Shaping a nanobody against an Aeromonas caviae transposase

The site on the IS200/IS605 family transposase from Aeromonas caviae posed a mixed chemical problem. Its helices and loops set aspartates and an arginine among leucine, isoleucine and aromatic side chains. A binder had to cover greasy surface while leaving the nearby charged groups with either water or a suitable partner.

Target sequence: SRHAAYALHVHLVFITKYRKPILGDLHHASFSQCAAEVCRDFGAELKECDGEADHVHMLIEYAPTVQLSVLVISLKAVTSRRLRYDFLDLRGAYSKPVLWT

Starting nanobody sequence: QVQLVESGGGSVQAGGSLRLSCAASGSTLSDYTVGWFRQAPGKEREGVAALIAIYNIAYYADSVKGRFTVSLDNAKNTVYLQMNSLKPEDTALYYCAANRRPSGWYDDPRGYAYWGQGTQVTVSA

In silico complex, binder last:
């Protein structure tokens, strides 16, 4: 028998606070792995992750049961904390513990 | 806090392979980001590859992607750069460098606090 599979897709763009061009190659690589982990914890899948110095773009596949707003909040919080902890240049970029708009 | 010693350089014909080693003492490399740089005579130093050891995330310059592989051996506290399909333009003095919390710009030497002495790689046509 056939199974009907339903998946939703969303494009998310996280922009650095004040649109500062501070994201280098290792920041993007670390973000991608961290974001993939968060997505897996929600039962979602990070399909694409790229960007420029001032933003990250993600394509996420998720089931209808996933609360997207909660996933977005978690992605922002977890990636901001991890990147600011791991990279000295991001820790000093802002006066407050923030990374995303 | 960490001392780095490169080895494994030498001469090889184009198309050949070499494995460079970056052995560390004083601290465990698993907590570091390790970068590989190279400098040919008369040229500026350039980033070749980097490994964020704690997450096992590797990044490569476009010129070496698909040919070079970086890895960590935790037991030996050593990072390797496996260089395959070598070309004469890969001829350079190769350095490893490390920092606990580096720059996110893998090819920026200012993001690396500790440096090895370098090991020469020469690729003949």
């Amino acid at each position: 028998s056939r199974h009907a599979a339903y998946a939703l897709h969303v494009h998310l763009v996280f922009i650095t606070k004040y649109r500062k061009p501070i994201l280098g190659d290792l920041h993007h690589a670390s973000f991608s792995q961290c974001a993939a982990e968060v997505c897996r914890d929600f039962g979602a899948e990070l399909k694409e992750c790229d960007g420029e110095a001032d933003h990250v773009h993600m394509l996420i596949e998720y089931a209808p049961t996933v609360q997207l707003s909660v996933l977005v909040i978690s992605l922002k919080a977890v990636t901001s904390r991890r990147l600011r902890y791991d990279f000295l240049d991001l820790r000093g970029a802002y006066s407050k513990p923030v990374l995303w708009t | 806090q960490v001392q780095l010693v490169e080895s494994g350089g030498g001469s090889v014909q184009a198309g050949g392979s070499l494995r460079l080693s970056c052995a560390a003492s004083g601290s465990t490399l698993s907590d570091y980001t390790v970068g590989w740089f190279r400098q040919a005579p008369g040229k500026e130093r350039e980033g070749v590859a980097a490994l964020i050891a704690i997450y096992n995330i590797a990044y490569y310059a476009d010129s070496v992607k698909g040919r070079f592989t970086v890895s960590l051996d935790n037991a030996k506290n050593t990072v390797y750069l496996q260089m395959n399909s070598l070309k004469p333009e890969d001829t350079a003095l190769y350095y490893c460098a490390a920092n606990r919390r580096p720059s996110g710009w893998y090819d920026d030497p200012r993001g690396y606090a500790y440096w090895g002495q370098g090991t020469q790689v020469t690729v003949s046509a």

All structures were predicted, and all changes in binding were computed from them rather than measured. Residues are numbered sequentially along each chain, without an antibody numbering scheme.

In the starting nanobody's CDR2, Ala50 and Ile52 rested against target Leu26, Tyr55 met Arg82 and Asp86, Ile57 lay along Ala29, Ser30 and Gln33, and Tyr59 met Asp25. CDR3 residues 101 to 106 spanned the target segments around Asp89 and Gly24. This design was the first reference, and each variant was built on and compared with the best design up to that point.

Y55R, in CDR2, gave a better predicted binder. Tyrosine had hydrogen-bonded to target Asp86, whereas arginine formed a salt bridge with it and kept the backbone hydrogen bond to Gln33. The charge pairing probably outweighed both the nearby positive charge of target Arg82 and some contacts lost by binder Arg101. This variant became the reference.

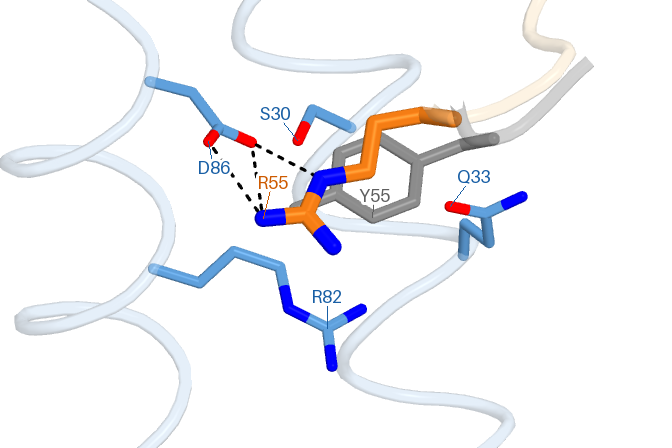
Y55R is shown with the old side chain in gray, the new one in orange, and target Ser30, Gln33, Arg82 and Asp86 in blue. Throughout, dashed lines are the polar contacts of just the one model drawn; the text follows the consensus of the predictions, so the two can differ.

S103D, in CDR3, was expected to be a much weaker binder. Serine had hydrogen-bonded to target Asp89, and the variant could not be placed reliably on the target. Repulsion between neighboring carboxylates was a likely cause.

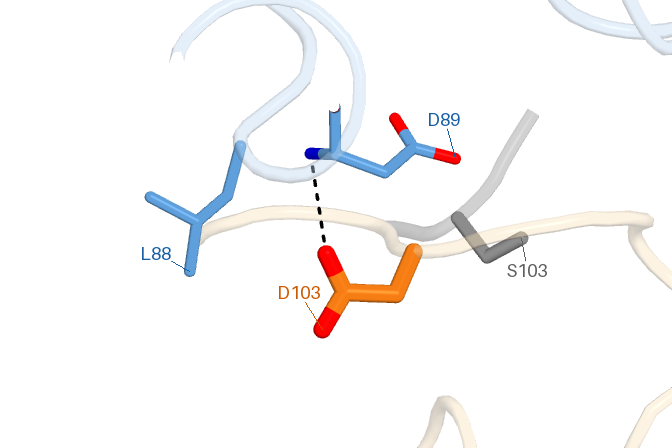
S103D is shown beside target Leu88 and Asp89.

I52L/W105H left predicted binding about the same. Leu52 kept contact with target Phe87 but lost Leu26. His105 still lay against target Gly24, exchanging tryptophan's contacts with Ile22 and Leu23 for a hydrogen bond to the Ile22 backbone. Gains and losses may have cancelled, and neither change was kept.

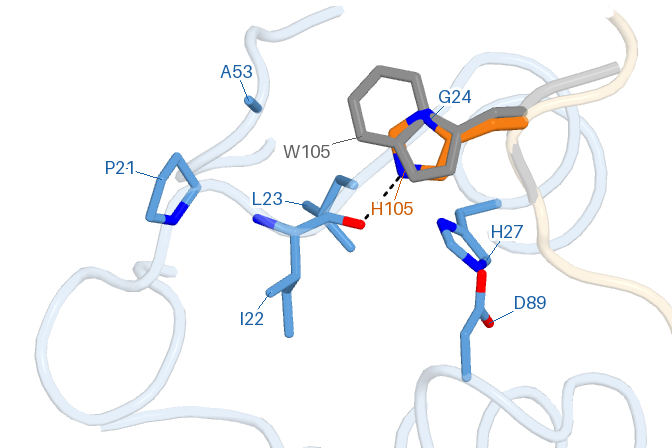
W105H is shown with target residues including Ile22, Leu23 and Gly24.

I52E produced a far poorer predicted binder. Isoleucine had sat against target Leu26 and Phe87, and no dependable complex emerged with glutamate. Stripping water from a charge in such a hydrophobic spot was probably too costly.

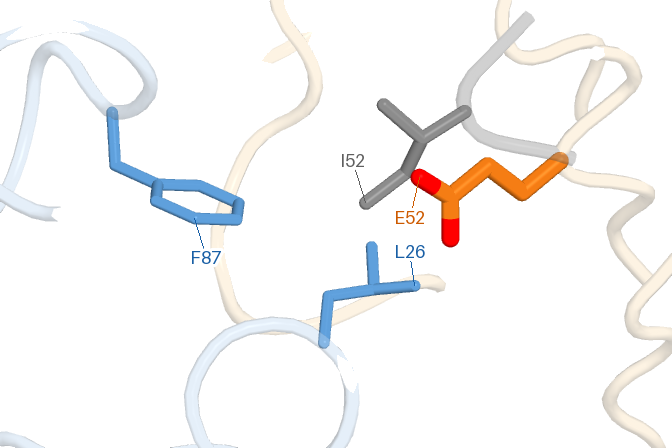
I52E is shown beside target Leu26 and Phe87.

With T33E/R55I, the nanobody was expected to be a much weaker binder. Its CDR1 Thr33 had only grazed target Leu26, while Arg55 had supplied the salt bridge to Asp86. The variant's position was uncertain, so the added acid, the lost bridge or both could have been responsible.

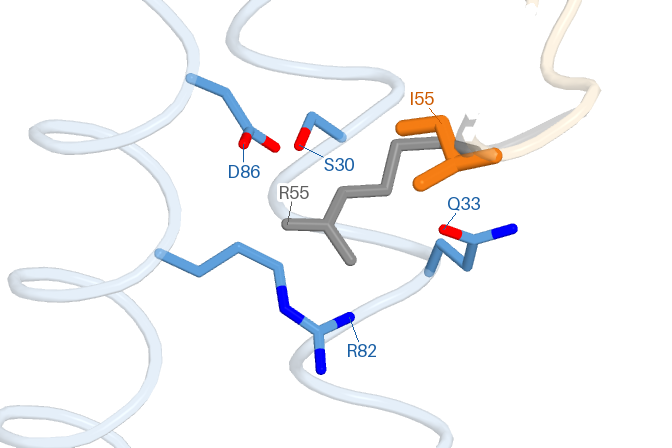
R55I is shown laid onto the earlier design's pose, near target Ser30, Gln33, Arg82 and Asp86.

R55I/I57L was also a far poorer predicted binder, with no reliable binding geometry. It removed the charge facing target Asp86 and reshaped the side chain against Ala29, Ser30 and Gln33. Sharing Ile55 with the previous variant made that change suspect, although it was never tested alone.

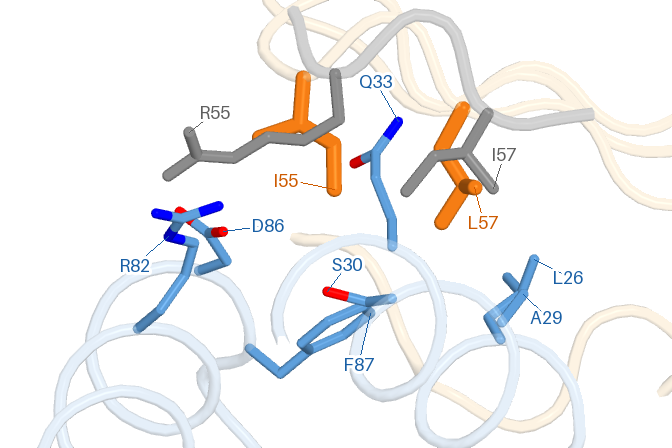
R55I/I57L is shown with target residues including Ala29, Gln33, Arg82 and Asp86.

I57N/Y106W was expected to be a much weaker binder. A polar amide replaced the isoleucine on the target helix, and a larger ring replaced the tyrosine against target Asp25 and Leu26. Lost hydrophobic contact and crowding were both plausible, but there was no trustworthy structure to distinguish them.

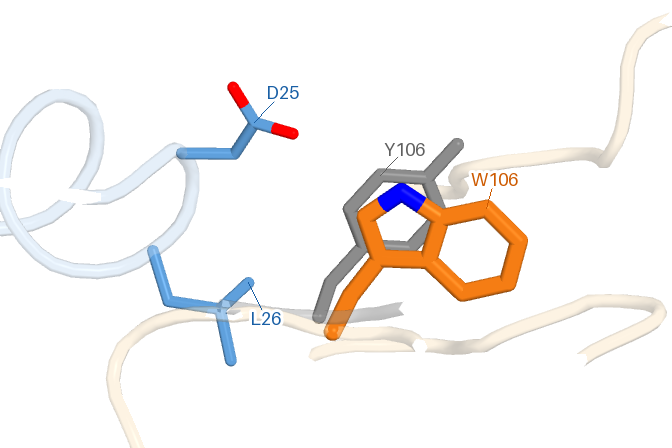
Y106W is shown beside target Asp25 and Leu26.

I57V/P102G yielded a better predicted binder. The smaller Val57 retained target Ala29 and Gln33 while losing Ser30. Pro102 had leaned on target Phe87, whereas Gly102 formed a backbone-to-backbone hydrogen bond with Leu88, as did its binder neighbor Arg101. Glycine has the flexibility and amide hydrogen that proline lacks, which may have helped the loop settle, though neither change was isolated. Both entered the reference.

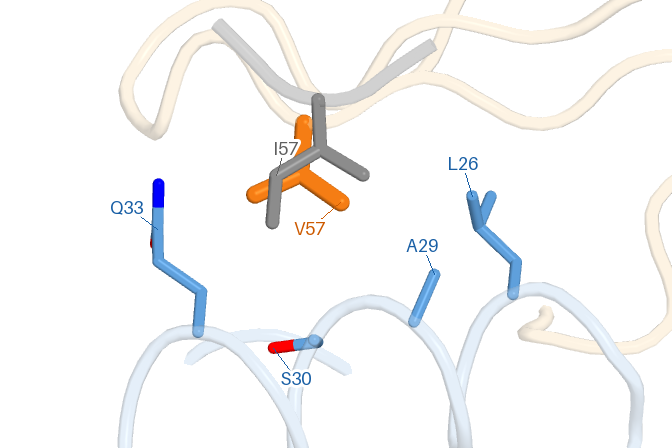
I57V is shown with target Leu26, Ala29, Ser30 and Gln33.

G102L/G104W made a far poorer predicted binder. The glycines had bonded through their backbones, Gly102 to target Leu88 and Gly104 to Leu26, His27 and Asp89. The variant found no convincing placement, perhaps because the bulky pair hindered this close approach.

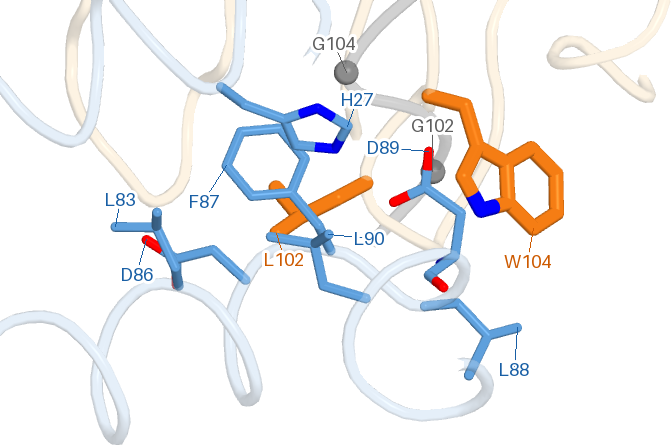
G102L/G104W is shown laid onto the earlier design's pose, near target residues including His27, Phe87, Leu88 and Asp89.

S103R/G104K was expected to be a weaker binder. Arg103 lost serine's hydrogen bond to target Asp89 and only brushed the surface, despite its complementary charge. Lys104 kept backbone bonds to target Leu26 and Asp89 and lay against Gly24 and His27, so a side chain could fit there. However, binder Trp105 lost its hold on target Ile22, suggesting that the loop had shifted.

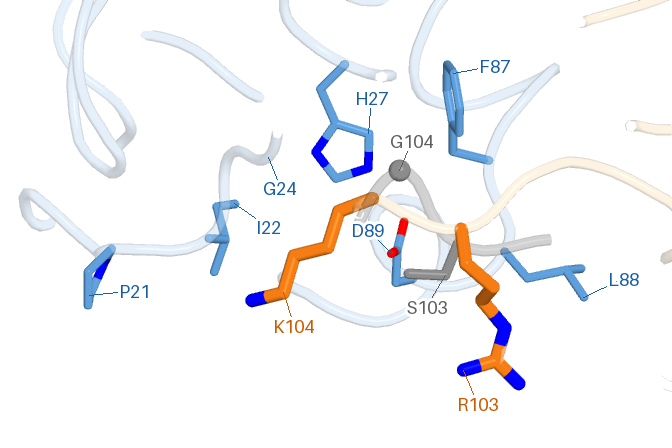
S103R/G104K is shown with target residues including Gly24, His27 and Asp89.

Y59F/R101K was a comparable predicted binder, and the reference stood. Phe59 touched target Asp25 as tyrosine had, suggesting that the hydroxyl was dispensable. Lys101 reproduced arginine's contacts with target Tyr85, Asp86 and Leu88, although its charge came near Arg91.

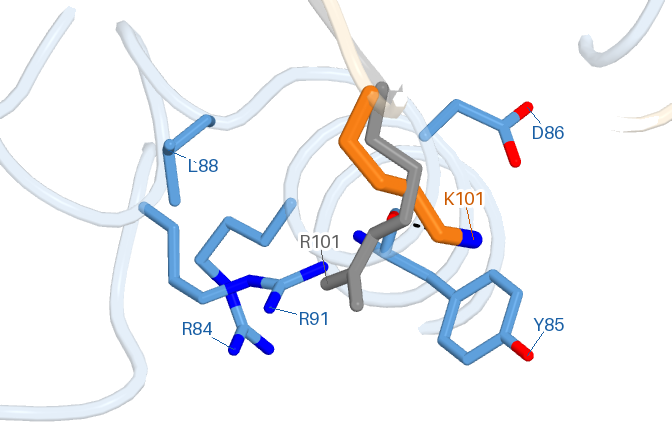
R101K is shown with target residues including Tyr85, Asp86, Leu88 and Arg91.

W105R/Y106F gave a poorer predicted binder. In the current reference, Trp105 covered target Ile22, Leu23 and Gly24 and hydrogen-bonded to the Ile22 backbone, but arginine made no lasting contact. Phe106 preserved the contacts with target Asp25 and Leu26, making position 105 the likelier source of the loss.

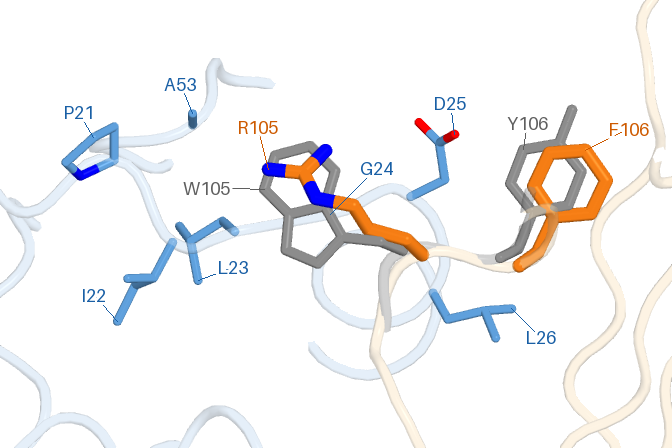
W105R/Y106F is shown with target residues including Ile22, Gly24, Asp25 and Leu26.

W105H alone left predicted binding essentially unchanged and was not adopted. Histidine gave up the nonpolar contacts with target Ile22 and Leu23 but retained Gly24 and the bond to the Ile22 backbone. A ring that could donate a hydrogen bond seemed to matter more than its size.

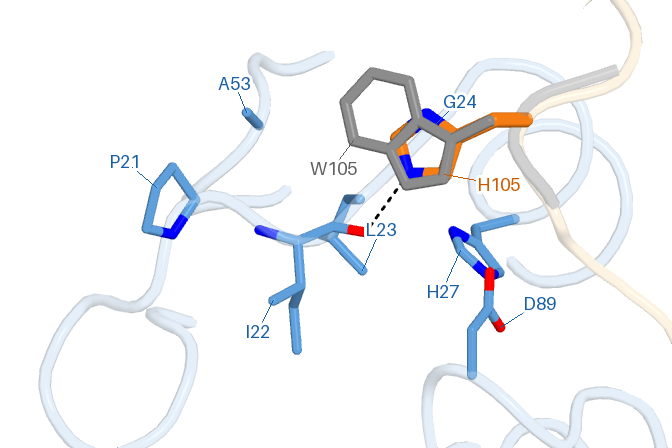
W105H is shown beside the target loop from Pro21 to Gly24.

G102M/G104L was expected to be a much weaker binder. It replaced the glycines whose backbones had bonded to target Leu26, His27, Leu88 and Asp89, and no reliable complex resulted. Enlarging both positions together again appeared to disrupt the loop's fit.

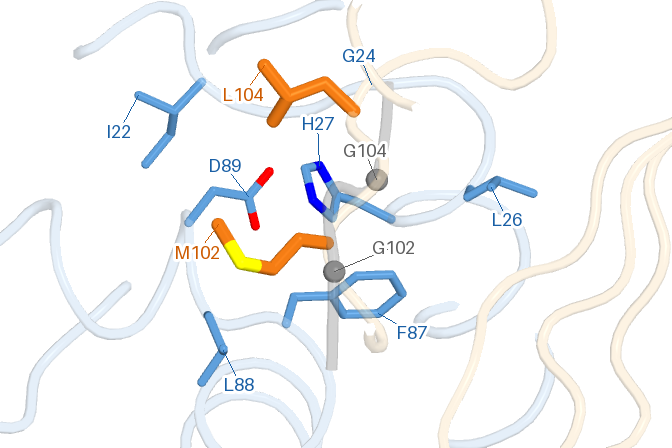
G102M/G104L is shown with target residues including Leu26, His27, Leu88 and Asp89.

I52L/Y59F was a better predicted binder and became the reference. Leu52 traded target Leu26 for Asp86 while keeping Phe87, and Phe59 stayed against Asp25. Elsewhere, binder Val57 gained target Ser30, and binder Tyr106 lost Leu26. Each change had earlier appeared in a neutral pair, and these small rearrangements did not clearly explain the gain.

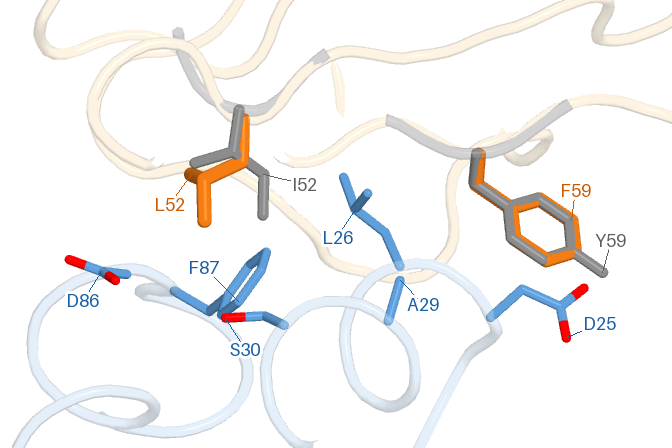
I52L/Y59F is shown with target residues including Asp25, Leu26, Asp86 and Phe87.

R55N resulted in a poorer predicted binder. Asparagine hydrogen-bonded to target Asp86 but lost the salt bridge and arginine's close fit against Arg82 and Asp86. Charge, reach or both appeared to count.

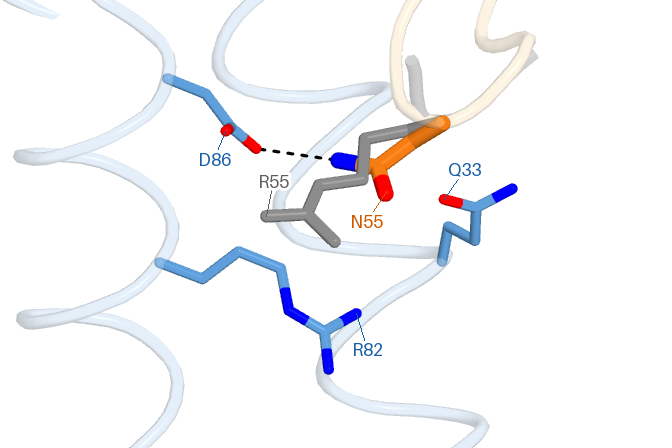
R55N is shown with target Gln33, Arg82 and Asp86.

R55K was likewise expected to be a weaker binder. Lysine kept the salt bridge to target Asp86, yet no longer nestled against that residue or Arg82. Charge alone thus seemed insufficient, and arginine's broad, flat guanidinium group probably added useful contact.

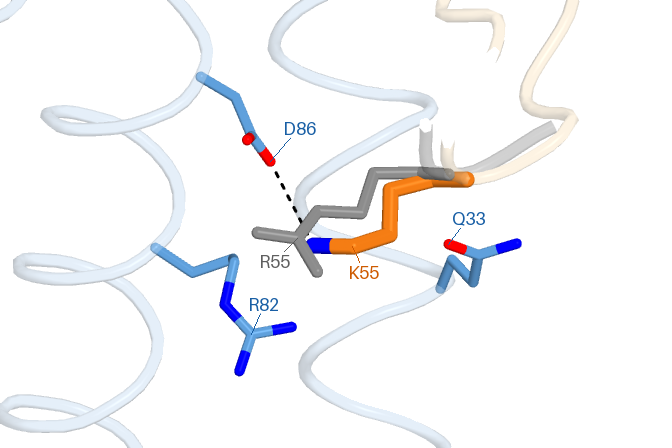
R55K is shown with target Gln33, Arg82 and Asp86.

R55Q/W105K gave a far poorer predicted binder. Gln55 left target Arg82 and Asp86 to bond with Ser30, while Lys105 merely skimmed the loop that tryptophan had covered. Loosening both CDRs at once may explain the size of the loss.

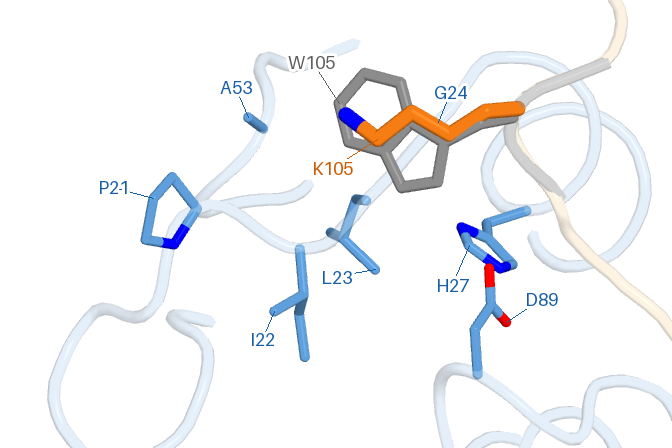
W105K is shown with target residues including Ile22, Leu23, Gly24 and Asp89.

The best design overall carried I52L/Y55R/I57V/Y59F/P102G. It was expected to be a much stronger binder than the starting nanobody, and its interface was predicted with confidence.

Final sequence: QVQLVESGGGSVQAGGSLRLSCAASGSTLSDYTVGWFRQAPGKEREGVAALLAIRNVAFYADSVKGRFTVSLDNAKNTVYLQMNSLKPEDTALYYCAANRRGSGWYDDPRGYAYWGQGTQVTVSA

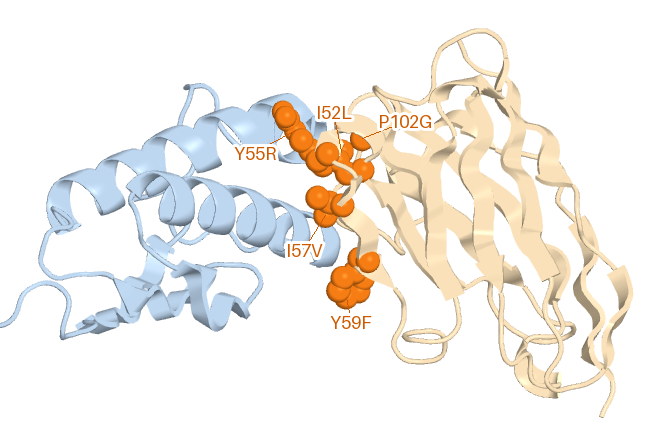
The final complex is shown with the target in pale blue, the binder in pale orange, and side chains that differ from the start as orange spheres.

In the binder's CDR2, the predictions favored arginine at 55, pairing with target Asp86 and lying against Arg82, over tyrosine, asparagine or lysine. Around it they favored nonpolar side chains: leucine at 52 against target Phe87, valine at 57 on the helix, and an aromatic ring at 59 against Asp25.

In CDR3, they favored a closely fitting backbone, with glycines at 102 and 104 flanking a serine that bonded to target Asp89. Arginine or lysine served at 101, tryptophan or histidine at 105, and tyrosine remained at 106. They argued against acids at 52 or 103 and, on the less direct evidence of paired changes, against isoleucine at 55, flexible cations at 105, and bulk at both 102 and 104.